# Fitting a helical minibinder to a mixed polar and nonpolar surface

The site on this target, a dihydrodipicolinate synthase family protein from Bacteroidota, sets prolines and leucines beside lysines and glutamates. A binder has to cover the nonpolar surface while leaving the charged groups either a partner or access to water. All structures and binding outcomes here come from computation, not measurement.

Target sequence: MELPVQGIIPPMITPLLPDGKLDVQGLSNLIEHMITGGVHGIFALGTNGEGPSLSYGLRKELIQESARIIAKRVPLLVGITDTSEKGCLEIAHAAAQSGADALVLAPPYYMPISQAEMVGYLERLVPKLPLPYLIYNMPSCTKLHLDLATVKKAQELGAIGIKDSSGDMGYLYNLIDTFKNEPDFAIITGTELFLGETIHNGGHGAVAGGANFFPKLYVALYDAARANDNEKISLLREKVLEVYHTIYNIGENSSRFTVGTKCVLSILGICDDTMASPLKAFNGTDKKKMESYVALFNEYH

Starting binder, 79 residues: GEFEKELIRLKKALVFASFDYRMSGKTDPAKKAEAQKKYDEAKNFFYGYMEKNGDDSEDSKELLEDMDELFSYYSSVLN

This is the structural model for those sequences.
């Protein structure tokens, strides 16, 4: 893995069998689909990976099988966020022993903490981490929107980048400006619609959920943005907007983004749409609606 | 404080040197030597500090346990 971390890094969903066990064949199909599509890395056990809903045993099995299947073709990033420091360390060591390349750490997500408490937590945790790490700003899940001073402190403590899922383009511009003289510190958007703007303004990549099912689309948009090909950027951005208006617009639950992603993968024949409790797959009516939407994207299957 | 800042610096150097060696397929003698050097520096700093400044507190015991596990991992990488 070279610094800065860059490119399209899908937040990989976790394929599950109907009994809740890891679907190793579905995982293999998904990883091959993403790598064949040209992704630059894979992020396991993020929000879209259902990381907080999986037992520690299942998380460790996923990491081990993912590292084996990827076979060092692309970097493997592993989410270690937990409500306890010991839980973070347990998953971090499993990632290191399995051959993962980096860790991704958000603030603890159940009990809100302050900026000062997050800095103190990093000071205690980071010396114990066996791999390089990125911080992850996800205020909708953590109740802590990392301010620029906290991100700067994390970089000083050895963070190699930030994944920003705040949905605030102003904040993202400020991150890019603040770290413009830190060439090894990656600015990664978790907001698919920001991909073109992120790359244009000196950001490094995207953790794009749609790259689970249409990796070629997001890779093409990334390439167009790096090349400053405005006509191609416009065309491909319109396709990403179409994903938002169709695929991401099924269901009313806050989980519809993740549930929808697995639904598309099931329709493509890559893996089943089994969700970890407490989430549930779409019903038959919503799945039929999704089939009609997936058909609009045949060139990206 | 100064201990934490220095430990972070040394551990960061060890993490990246160890990663470099692993990415070579553990076959590059120069990368192995660099990783071994960073390992020795971080290990000697940490245990030297704990010998002089450690106490019987639960925090000190927990830190020792966690760092023992960390250094055991890096030892296994270098072997």
């Amino acid at each position: 893995m070279e610094l800065p971390v860059q490119g399209i890094i899908p937040p990989m969903i976790t394929p599950l069998l109907p009994d809740g066990k890891l679907d190793v064949q579905g995982l293999s199909n998904l990883i091959e689909h993403m790598i064949t599509g040209g992704v630059h890395g894979i992020f396991a056990l993020g929000t879209n990976g259902e990381g907080p809903s999986l037992s520690y045993g299942l998380r460790k099995e996923l990491i081990q099988e993912s590292a084996r299947i990827i076979a060092k073709r692309v970097p493997l990033l592993v989410g270690i966020t937990d409500t306890s420091e010991k839980g973070c360390l347990e998953i971090a060591h499993a990632a290191a022993q399995s051959g993962a390349d980096a860790l991704v750490l958000a603030p603890p997500y159940y009990m809100p903490i302050s900026q000062a408490e997050m800095v103190g937590y990093l000071e205690r945790l980071v010396p114990k981490l066996p791999l390089p790490y990125l911080i992850y700003n996800m205020p909708s899940c953590t109740k802590l929107h990392l301010d620029l001073a906290t991100v700067k402190k994390a970089q000083e403590l050895g963070a190699i980048g930030i994944k920003d899922s705040s949905g605030d383009m102003g904040y993202l511009y400020n991150l890019i400006d603040t770290f413009k003289n830190e060439p090894d510190f990656a600015i990664i958007t978790g907001t698919e619609l920001f991909l073109g703007e992120t790359i244009h303004n000196g950001g490094h990549g995207a953790v794009a959920g749609g790259a689970n099912f249409f990796p070629k689309l997001y890779v093409a948009l990334y390439d167009a943005a790096r090349a400053n090909d405005n006509e191609k950027i416009s065309l491909l951005r319109e396709k990403v907007l179409e994903v938002y208006h169709t695929i991401y617009n099924i269901g009313e639950n806050s989980s519809r983004f993740t549930v929808g992603t697995k639904c598309v993968l099931s329709i493509l024949g890559i893996c089943d749409d089994t969700m970890a409790s407490p989430l549930k797959a779409f019903n038959g009516t919503d799945k039929k609606k999704m089939e009609s939407y997936v058909a609009l994207f045949n060139e990206y299957h | 404080g100064e201990f934490e800042k220095e430990l972070i610096r040394l551990k960061k150097a060890l993490v990246f040197a160890s990663f470099d060696y692993r990415m070579s397929g553990k076959t590059d003698p120069a990368k192995k030597a660099e990783a071994q050097k960073k390992y020795d520096e971080a290990k000697n700093f940490f245990y030297g500090y704990m010998e002089k400044n450690g106490d019987d507190s639960e925090d000190s015991k927990e830190l020792l346990e966690d760092m023992d596990e960390l250094f055991s991992y890096y030892s296994s990488v270098l072997n």

The binder meets the target with helices 1 and 3. Each variant is made from the best design so far and compared with it.

## 1. E69L

Binder E69, on helix 3, rests against target H93. Replacing it with leucine leaves the prediction essentially unchanged. Leucine touches the same histidine, which suggests that this contact needs no charge. The starting design stays.

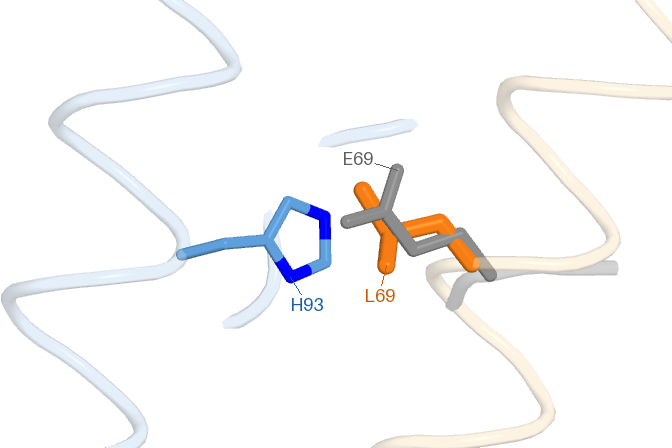
E69L beside target H93, with the old side chain gray, the new one orange and target residues blue. These views use one predicted model apiece and draw its polar contacts as dashes; a bond that most other predictions lack is treated as absent in the text.

## 2. A13P, P29E and E69L

E69L, facing target H93, is now joined by substitutions at binder A13 (helix 1) and P29 (helix 2), neither in steady contact with the target. The result is a large predicted gain, and all three are carried forward.

Contacts at these positions are unchanged and do not explain it. Since E69L alone was neutral, one or both of the others probably matter, perhaps by altering the binder's helices, but neither is tested alone.

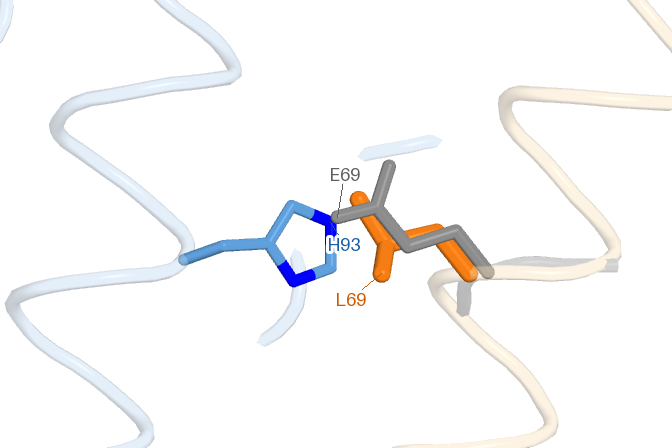
E69L, one of this variant's substitutions, with target H93.

## 3. L70F

On helix 3, binder L70 lies against target H93, K128 and P130. Phenylalanine brings a large predicted loss and is dropped. The binder can no longer be placed with confidence, so the new contacts are unknown. The rigid ring may be too bulky for this space.

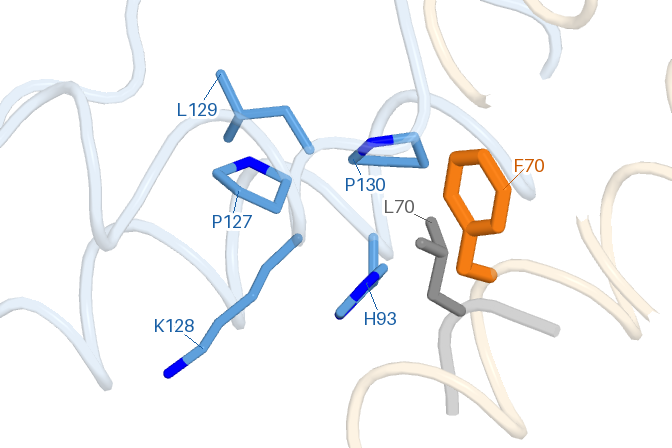
L70F among target H93, P127, K128, L129 and P130.

## 4. D66E

Binder D66, on helix 3, forms salt bridges with target K86 and K128, close to the like charge of target E85. Lengthening it to glutamate causes a large predicted loss, so aspartate stays. E66 keeps the K128 bridge and reaches target L89, but gives up K86. A poorer fit among these charges may contribute in this design.

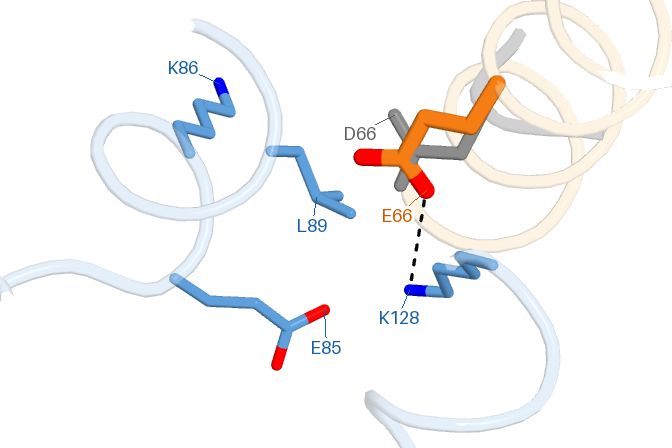
D66E with target E85, K86, L89 and K128.

## 5. M67Y

Binder M67, on helix 3, touches target K128. Tyrosine gives a predicted gain and is kept. It contacts target P127 as well as K128, while binder L7 loses its contact with P127. Aromatic rings often stack well against proline, which may explain the benefit.

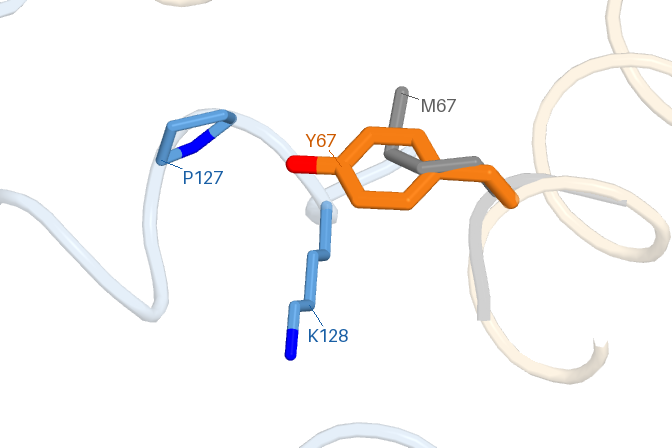
M67Y beside target P127 and K128.

## 6. K11S

From helix 1, binder K11 hydrogen-bonds to the backbone of target V126 and L129 and leans on P127. Shortening it to serine yields a predicted gain, and S11 joins the best design so far.

Serine retains only the P127 contact. Elsewhere, binder L70 gains contact with target H93, while binder I8, V15 and Y74 give up interactions with the target's prolines. A small residue may let the helices settle more comfortably, even at the cost of hydrogen bonds.

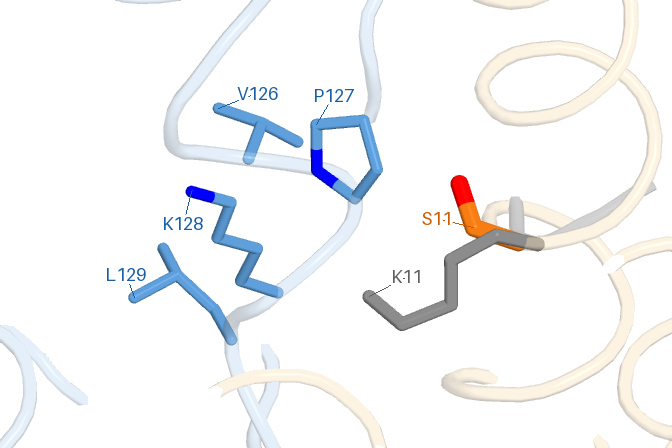
K11S with target V126, P127, K128 and L129.

## 7. V15F

Binder V15, on helix 1, sits against target L131. With phenylalanine there is a large predicted loss, and valine is retained. The ring spreads across target P130, L131 and P132, but binder F16 loses target P132 and G158, and binder M23 loses target M1. The added bulk seems to push neighboring side chains off the surface.

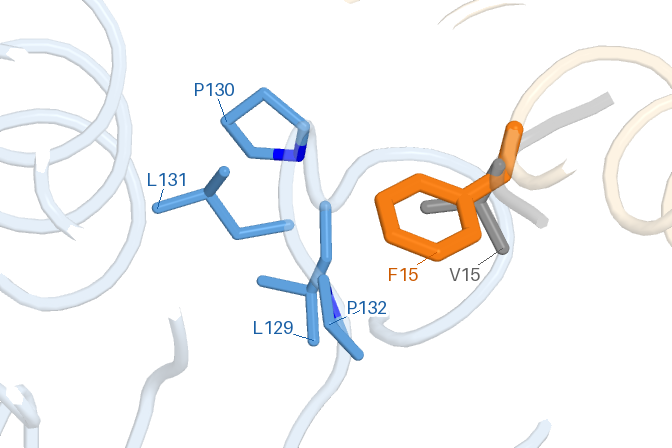
V15F against target L129, P130, L131 and P132.

## 8. D66E

Binder D66 still bridges target K86 and K128, and glutamate is now tried with Y67 and S11 present. This time the prediction is about level, and D66 remains.

Again E66 keeps K128, touches target L89 and loses K86. Binder E65 also loses its bridge to K86. Losing that lysine therefore cannot by itself explain variant 4, and the effect of this substitution appears to depend on the surrounding design.

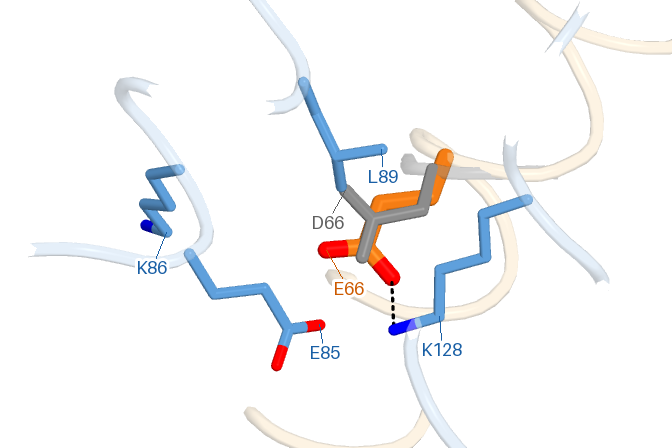
D66E in the updated binder, with target E85, K86, L89 and K128.

## 9. I8V, F16L and L70I

On helix 1, binder I8 touches target E123 and L157, and binder F16 covers target P132, G158 and I160. Binder L70 meets target H93, K128 and P130. Together the substitutions produce a predicted loss, and none is kept.

V8 and I70 preserve the old contacts, with V8 adding target P127, whereas L16 only grazes P132. The missing aromatic ring is a plausible cause, although this variant does not isolate it.

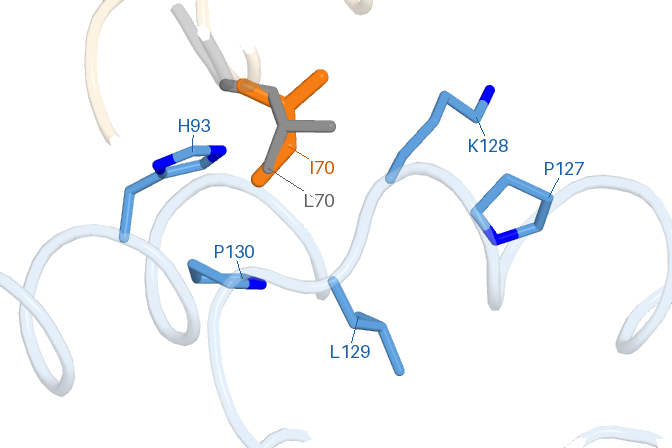
L70I, one of this variant's substitutions, with target H93, P127, K128, L129 and P130.

## 10. K38R

Binder K38, on helix 2, makes no lasting contact with the target. Arginine brings no appreciable predicted change, so lysine stays. The new side chain has the same charge and likewise finds no target partner, which probably explains the indifference.

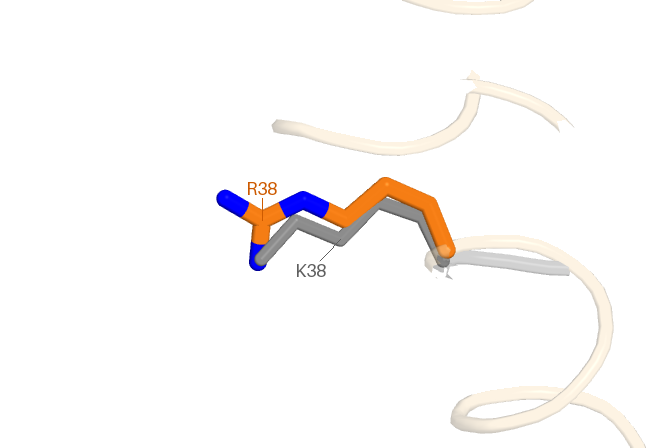
K38R, with no target residue near enough to draw.

## 11. D20R

Binder D20 lies on helix 1 without a steady target partner. Reversing its charge gives a predicted gain, and R20 is carried forward. Arginine has no steady partner either, though binder F19 picks up target L3 and binder F16 loses target P132. These shifts offer no clear explanation, and an effect on overall charge or on the helix is possible.

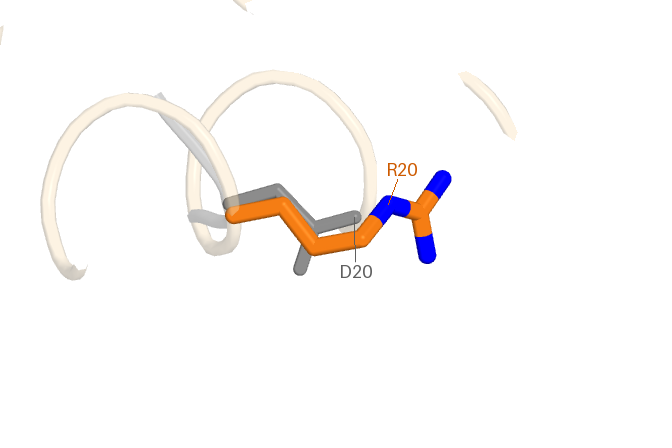
D20R, with no target residue close enough to show.

## 12. D66L

Binder D66 pairs with target K86 and K128 and now also touches L89. A large predicted loss follows its replacement by leucine, which is discarded. L66 still contacts L89 and K128 but cannot form salt bridges. A new bridge from binder E62 to K86 apparently does not compensate, suggesting that the charge at position 66 matters.

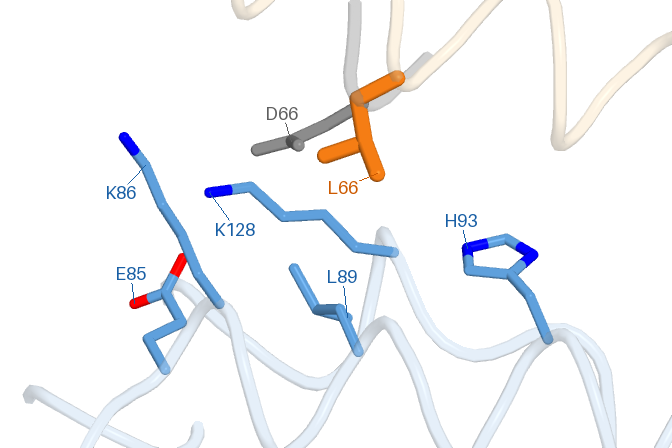
D66L among target E85, K86, L89, H93 and K128.

## 13. S11Q

Binder S11 touches target P127. Glutamine leads to a predicted loss, so serine stays. Q11 contacts target V126 and P127 and restores a hydrogen bond to the V126 backbone. Lysine and glutamine both make that bond and both trail serine, so small size seems to matter more here.

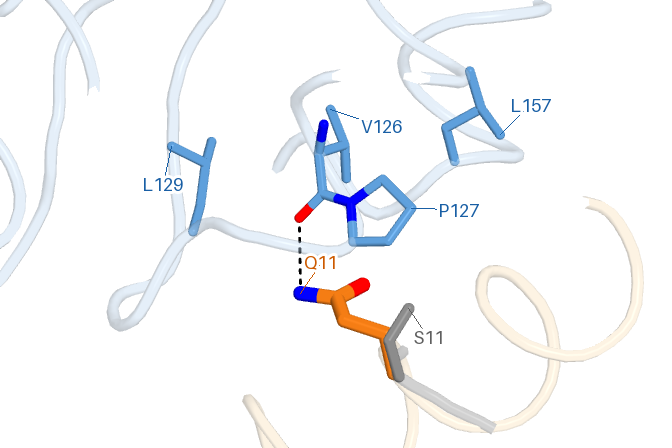
S11Q with target V126, P127, L129 and L157.

## 14. R22E

Binder R22, on helix 1, only brushes target A100, L131 and P132. The switch to glutamate is a predicted loss and is not adopted. E22 keeps just a faint contact with L131. Such light contacts explain little, though a negative charge may be unwelcome on this stretch of helix, as D20R also suggests.

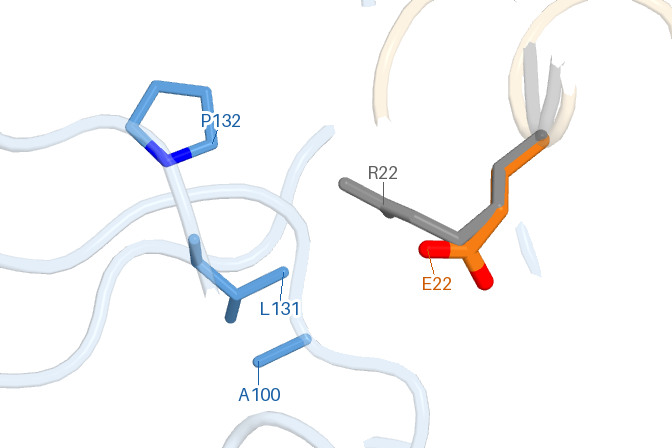
R22E near target A100, L131 and P132.

## What this target wants from a binder

The best design overall is variant 11, a large predicted gain over the start with a confidently modelled interface. It carries K11S, A13P, D20R, P29E, M67Y and E69L.

Final sequence: GEFEKELIRLSKPLVFASFRYRMSGKTDEAKKAEAQKKYDEAKNFFYGYMEKNGDDSEDSKELLEDYDLLFSYYSSVLN

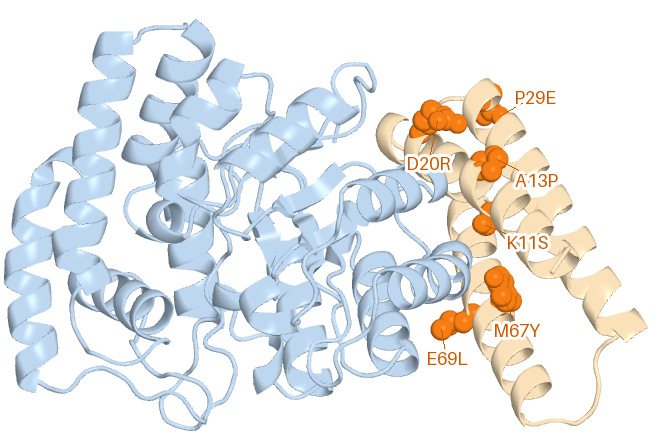
The final complex, with the target pale blue, the binder pale orange and side chains that differ from the start as orange spheres.

The predictions favor closely fitted, mostly nonpolar side chains around the target's proline-rich segment from P127 to P132. On binder helix 1, that means a small residue at 11, a compact hydrophobic one at 15 and probably an aromatic at 16, facing target G158 and I160. Binder I8 and K12 contact the region around target L157, while binder F19 and M23 cover the target's N-terminus.

On helix 3, they favor aspartate at 66 between target K86 and K128, tyrosine at 67 against target P127, and leucine at 70, which shares target P130 with binder Y73. Position 69 accepts glutamate or leucine.

They disfavor phenylalanine at binder positions 15 and 70, long side chains at 11, a nonpolar residue at 66, and acidic residues at 20 and 22.